# Editing a nanobody against FlgN

The target was FlgN, a bacterial protein known as a chaperone in flagellar assembly. Its site lay across helices that presented many basic side chains alongside nonpolar patches of leucine and isoleucine.

Target sequence: MEASTLLDAHVQAKRIYNLLNEVMDVSRQMAEAMDRNDQVAIQMLVSMREEPIHKLRQARRVLKEQREALEPETARRLTQLLNGEEAETEAEAPLAAQVGANRRLLAQILELDQVLNRKMTREKSVYK

Starting nanobody (VHH): QVQLVESGGGLVQAGGSLRLSCAVSGRTSLVDIMGWFRQAPGKEREFVAGIDLDDGSTYVADSAKGRFTISRDNAKNSVYLQMDSLKPEDTALYYCAASALNENADNSNEKNYDYWGQGTQVTVSS

Here is the predicted structure of the unmutated complex.
Amino acid sequence: MEASTLLDAHVQAKRIYNLLNEVMDVSRQMAEAMDRNDQVAIQMLVSMREEPIHKLRQARRVLKEQREALEPETARRLTQLLNGEEAETEAEAPLAAQVGANRRLLAQILELDQVLNRKMTREKSVYK
Amino acid sequence: QVQLVESGGGLVQAGGSLRLSCAVSGRTSLVDIMGWFRQAPGKEREFVAGIDLDDGSTYVADSAKGRFTISRDNAKNSVYLQMDSLKPEDTALYYCAASALNENADNSNEKNYDYWGQGTQVTVSS
């Protein structure tokens, strides 16, 4: 696989990592606001979280377009790496590592989001 | 919590049609992809169809192409699987699944789906 192909994908994977960190940061602030019952902050933070989520979709669309422009065999291998397959060469290792980090961070975000959903459900039950 | 509830399963004769529904509730702002999977007795769960909620593009497994159509209704937060020309081989428990903050490139891989319904049984008699 061409080094430029791996580099272009890695640039997008790094962007995704940074955007996932933004989602995590806002999600942590949402949890804190819920713990102190700050409804104004909760609504503001829910709105703030939408921006990095929208940008995440844009970055993934760029990766989809990259794969669609590649020869079939190359696109297949890049898809495998982006899905978390292990690197087979040293050239692939940086991208595979970044994808691994992204997948671990996403798992943490989803765990926190389940906590946020429980807090919102509990608050509604208490006040009803 | 994102909740997925399937409905519309049942018994149908070969050649018939059935429409499955998946109602999505809870905090759905993170969900990017919805998919249908199925599992026949003694077999591994397999991908049937998926839809990208951002651009509306759809993906259908080869075994279902030309027979099954996936669609969505954003107003009702629902995804549908229209199944036509049903065969006994389509008999399975059908699951709705959702992928959040989809970082993955292969929407047919069940490991990339974060939320799952309990399934609805489809039985096609000969």

Residues are numbered sequentially along each chain, without an antibody numbering scheme. Every structure and every judgment of binding here came from computation, not from experiment.

The nanobody began with all three binding loops engaged. CDR1 reached target I53, R57 and D113, CDR2 paired aspartates with target R61 and K64, and CDR3 stretched from target L110 to N83. A script chose the edits, and each design was built on and compared with the running best.

1. The first design was A105D+D106E+N112R, in CDR3. Binder A105 had rested on target R67 and T79, the backbones of A105 and D106 had hydrogen-bonded to target N83, and binder N112 to target R103. The design ranked lower. D105 gained a salt bridge to target R67 and E106 bonded to N83, but R112 sat near target R103, where repulsion may have offset the new pairing.

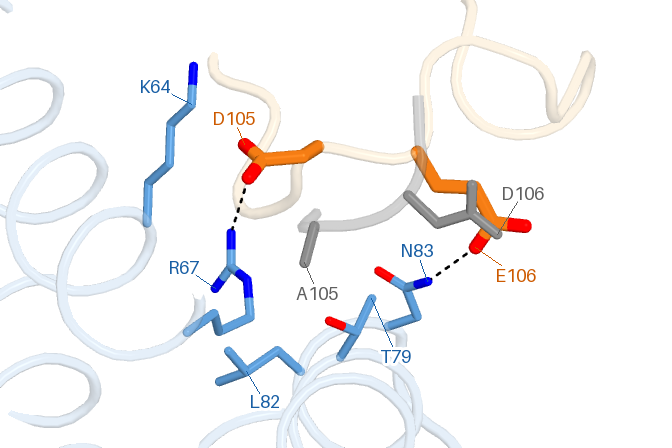
A105D and D106E near target R67, T79 and N83, with old side chains gray, new ones orange and target residues blue. The close-ups each come from a single predicted structure, whose polar contacts are dashed; the description keeps to bonds found in a majority of the models.

2. In D55I+S57F+L101T, binder D55 had formed a salt bridge with target K64, its CDR2 neighbor S57 had grazed that lysine, and L101 in CDR3 had touched target I53 and L106. The predicted loss was large. The nanobody adopted another pose, with I55 on target L56, F57 among target V23, I53, I109, L110 and D113, and T101 disengaged. The more hydrophobic CDR2 probably encouraged the move.

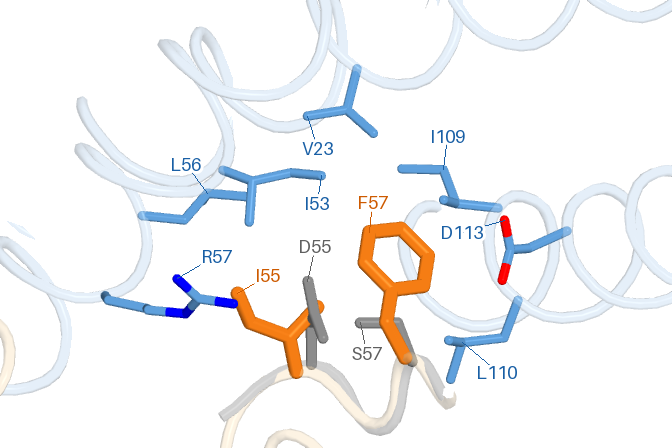
S57F and D55I near target I53, L56 and L110, with the old binder laid onto the new pose.

3. L30Y+V31D+D55P altered CDR1 and CDR2. Binder L30 had lain against target I53 and D113, V31 had brushed target R57, and D55 had paired with target K64. The calculation strongly disfavored this design. It could not be placed reliably on the target, so no contacts explained the result.

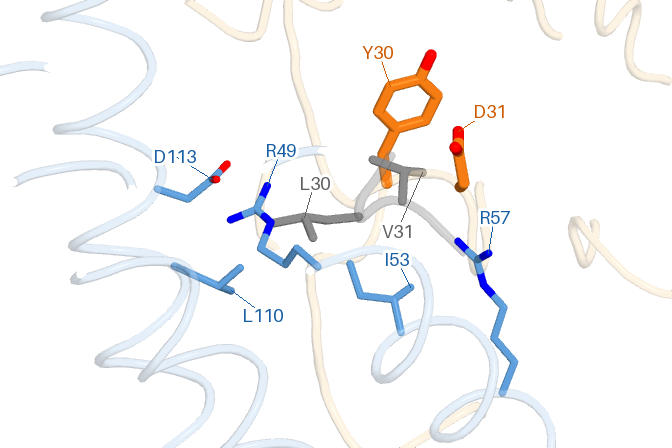
L30Y and V31D near target I53, R57 and D113, with the variant laid onto the earlier pose.

4. A100V+E103W changed CDR3, where A100 had touched target L110 and E103 had only skimmed target L20, R60, L82, N102 and L106. The modelled interaction got stronger, and both edits entered the running best. V100 stayed on target L110, while W103 packed against target I16, N102, R103 and L106 and hydrogen-bonded to the L82 backbone. The large indole probably filled underused space, although neither edit was tested alone.

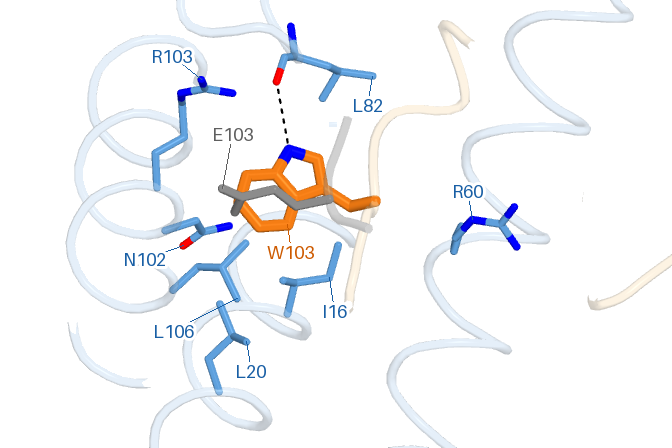
E103W among target I16, L82, N102, R103 and L106.

5. D32E+D54S replaced aspartates in CDR1 and CDR2, which had formed salt bridges with target R57 and R61, respectively. The design was far inferior by the score. E32 bridged target R57 and R60, S54 hydrogen-bonded to target R60, and binder W103 lost its bond to target L82. The longer acid or the missing charge may have shifted the loops.

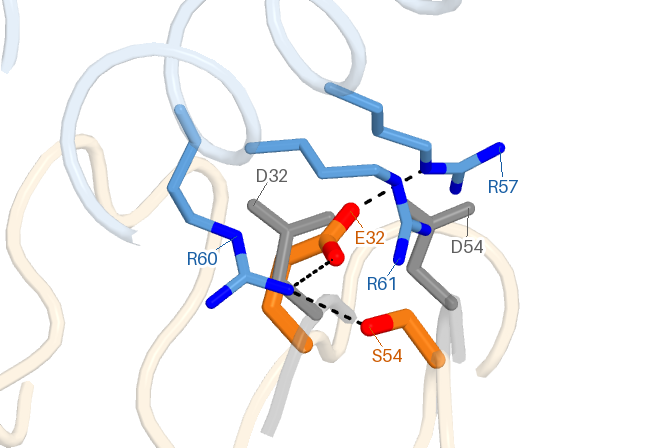
D32E and D54S beside target R57, R60 and R61.

6. Next came L101I+D106N. Binder L101 had contacted target I53 and L106, while D106 had touched target T79 and bonded to N83. A predicted loss followed. I101 traded target I53 for L56, and N106 held no lasting contact. Either the altered branching or the removal of the acid could have been responsible.

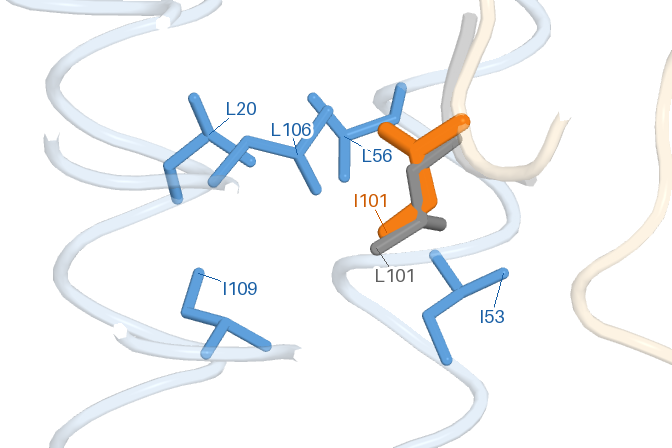
L101I near target I53, L56 and L106.

7. D32E+D55W changed the binder's salt-bridge partners for target R57 and K64. This design ranked much lower. E32 again paired with target R57 and R60, and W55 lay along target R60, R61 and K64, but binder D54 lost its bridge to R61. Aromatic packing seemed a poor substitute for charge pairing on this basic stretch.

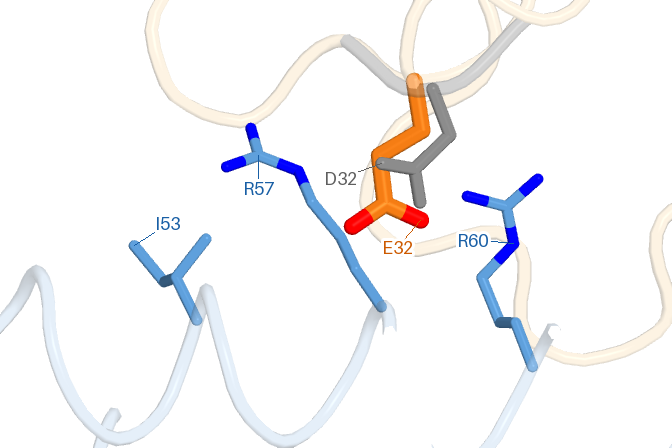
D32E beside target I53, R57 and R60.

8. Before D32I+N104Y+Y115W, binder D32 had paired with target R57, N104 had touched target L82 and bonded to N83, and Y115 had grazed target L110. The modelled interaction got weaker. Y104 reached target I16, L63 and N102, I32 merely rested on target R60, and W115 found no steady partner. Binder W103 lost contacts with target L82 and L106, suggesting that the neighboring rings competed for space.

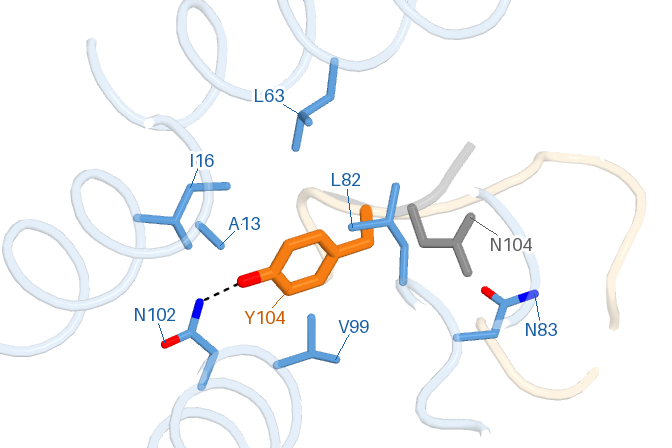
N104Y among target I16, L63, L82 and N102.

9. W103Y+N104Q exchanged adjacent CDR3 residues for similar ones. W103 had sat against target I16, N102, R103 and L106, and N104 against target L82 and N83. The result was a large predicted loss. Y103 bonded to the backbone of target R103 instead of L82 and left L106, while Q104 made only glancing contact. Shape and hydrogen-bond geometry apparently mattered more than chemical class.

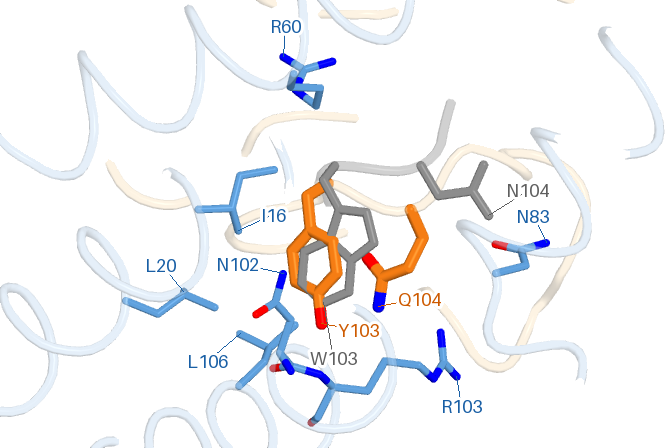
W103Y and N104Q near target I16, N83, R103 and L106.

10. R27S+D32Q removed opposite charges from CDR1. R27 had paired with target D113 while lying near the like-charged target R49, and D32 had paired with target R57. The rank was essentially unchanged, and the edits were not kept. S27 only brushed target R49, Q32 lay against target R57 and R60, and binder Y115 bonded to target D113. That bond and reduced repulsion may have balanced the lost salt bridges, including that of binder D54 to target R61.

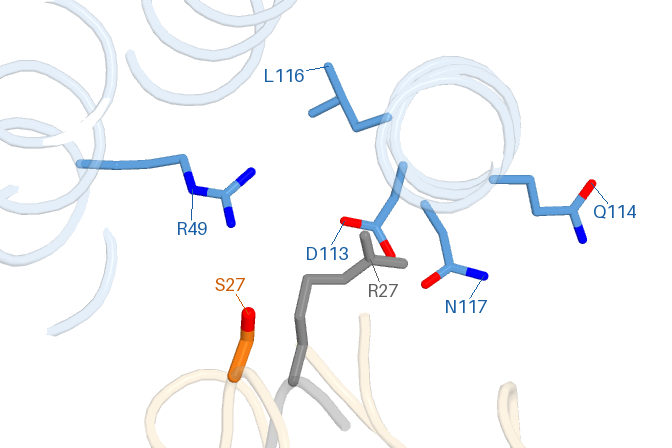
R27S near target R49, D113 and N117.

11. In Y59S+V100I, Y59 of CDR2 had hydrogen-bonded to target K64, and binder V100 had touched target L110. The calculation showed no real preference, so the running best stood. S59 lost the bond, while I100 stayed on target L110. Position 100 thus seemed to accept either branched hydrophobic residue, and the tyrosine's bond looked dispensable.

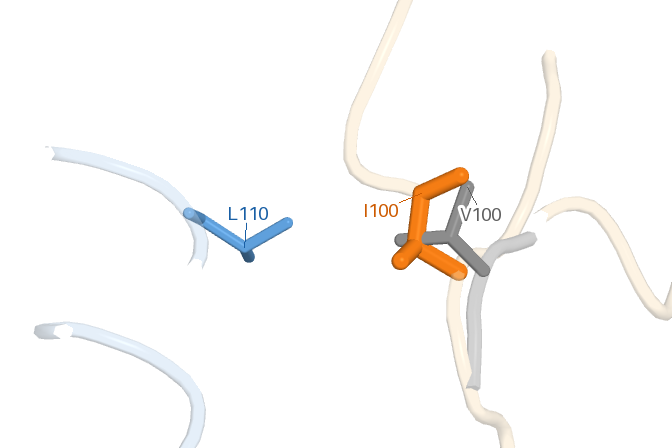
V100I against target L110.

12. Y59W+W103A+N112D replaced binder residues that had hydrogen-bonded to target K64, the L82 backbone and N83, respectively; W103 had also packed broadly. The modelled interaction became much weaker. W59 scarcely reached target K64, and A103 retained only target I16. Losing the indole probably outweighed a new salt bridge from D112 to target R103.

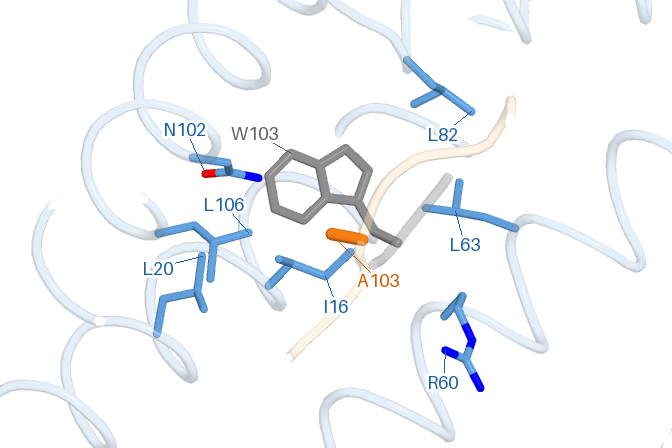
W103A among target I16, L82, N102 and L106.

13. Y59F+N112I removed the binder's polar groups that had bonded to target K64 and N83. The design was inferior by the score. F59 made no stable contact, and I112 only skimmed target N83. Since design 11 had tolerated losing the Y59 bond, a nonpolar residue at 112 was the likelier cause.

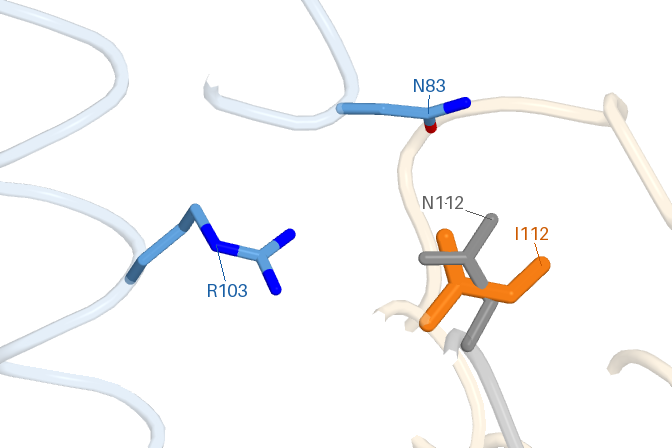
N112I beside target N83 and R103.

14. N102Q+W103L+N104Q rewrote the middle of CDR3. The backbone of binder N102 had bonded to target R60, while W103 and N104 had bonded to target L82 and N83. The calculation disfavored the change. Q102 and Q104 still touched target R60 and N83, and L103 packed against target I16, N102 and L106, but those hydrogen bonds were gone. Leucine seemed to replace the indole only in part.

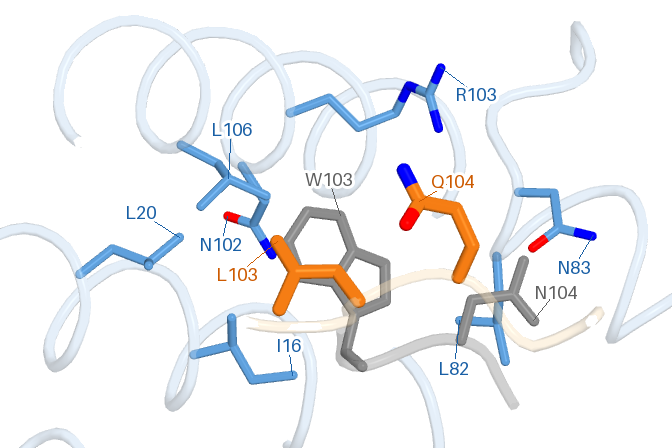
W103L and N104Q near target I16, L82, N83 and L106.

15. D55S+L101I changed the binder aspartate paired with target K64 and the leucine resting on target I53 and L106. It ranked far lower. S55 disengaged, binder D52 and S57 also lost their bonds to target K64, and I101 shifted as in design 6. The steeper fall here pointed to disruption of the polar network around that lysine.

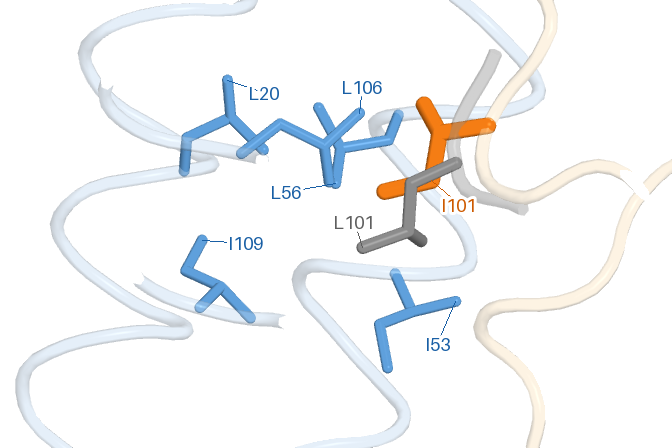
L101I among target L20, I53, L56 and L106.

16. In D32Q+S57Q, binder D32 had engaged target R57 and R60, and binder S57 had hydrogen-bonded to target K64. The outcome was a predicted loss. Q57 kept that bond, while Q32 touched the arginines without a salt bridge, and binder D54 switched from target R61 to R57. D32Q had been tolerated in design 10, so the contacts gave no clear explanation.

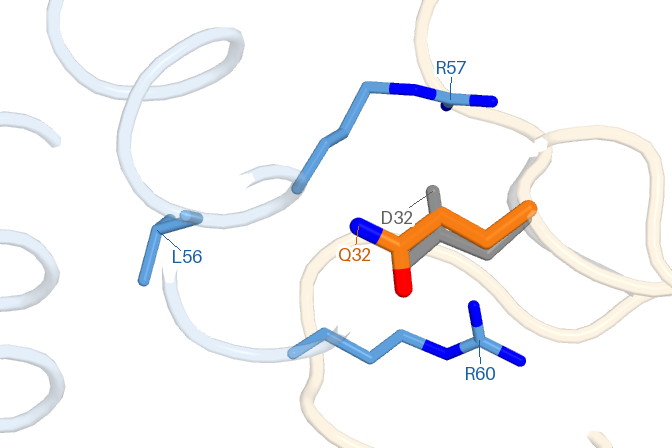
D32Q beside target L56, R57 and R60.

17. N102G+A105P+N107D returned to CDR3. Binder N102 had bonded through its backbone to target R60, A105 had grazed target R67, and N107 had lacked a steady partner. The design was far superior by the score and became the running best. G102 kept the backbone bond, P105 made no lasting contact, and D107 only brushed target N83. Elsewhere, binder V100 gained packing against target L106, and D55 against target K64. Glycine permits unusual backbone angles and proline restricts them, so a better loop shape was a plausible cause, though no edit was isolated.

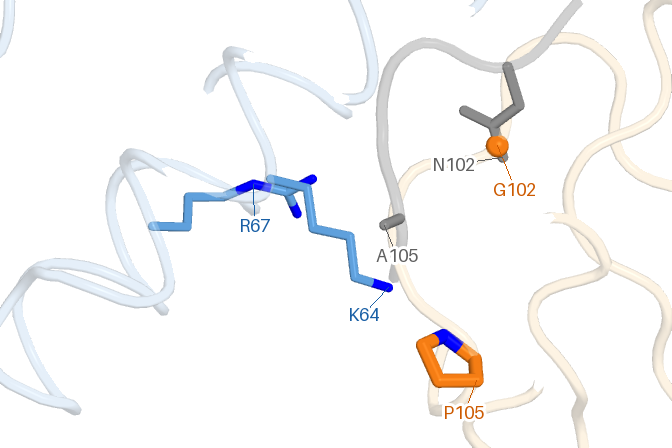
N102G and A105P near target K64 and R67.

The overall best was design 17, which carried A100V+N102G+E103W+A105P+N107D and ranked far above the start, with a confidently predicted interface.

Final sequence: QVQLVESGGGLVQAGGSLRLSCAVSGRTSLVDIMGWFRQAPGKEREFVAGIDLDDGSTYVADSAKGRFTISRDNAKNSVYLQMDSLKPEDTALYYCAASVLGWNPDDSNEKNYDYWGQGTQVTVSS

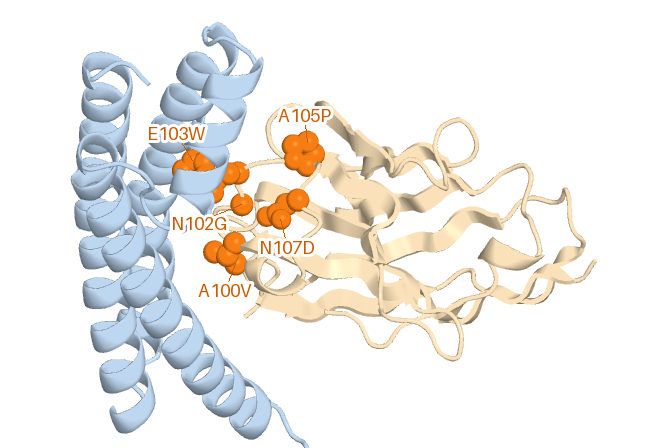
The final complex, with the target pale blue, the binder pale orange and side chains that differ from the start as orange spheres.

Against FlgN, the predictions favored a hydrophobic CDR3 anchor beside acidic CDR1 and CDR2 residues. Tryptophan suited binder position 103, finally lying against target I16, R60, L63, R67, L82 and N83. Valine or isoleucine at binder 100 and leucine at 101 covered the patch at target L106 and L110. Asparagines at binder 104 and 112 supplied hydrogen bonds to target N83 and R103, while binder G102, P105 and D107 were favored as a set. Aspartates at binder 32, 52, 54 and 55 matched the basic run of target R57, R60, R61 and K64.

The predictions argued most consistently against replacing binder D55, which always accompanied a large loss. They also disfavored designs that shrank binder W103, enlarged N104, lengthened D32 to glutamate, or replaced L101 or N112. Because edits always came in groups, each preference at a single position remained an inference.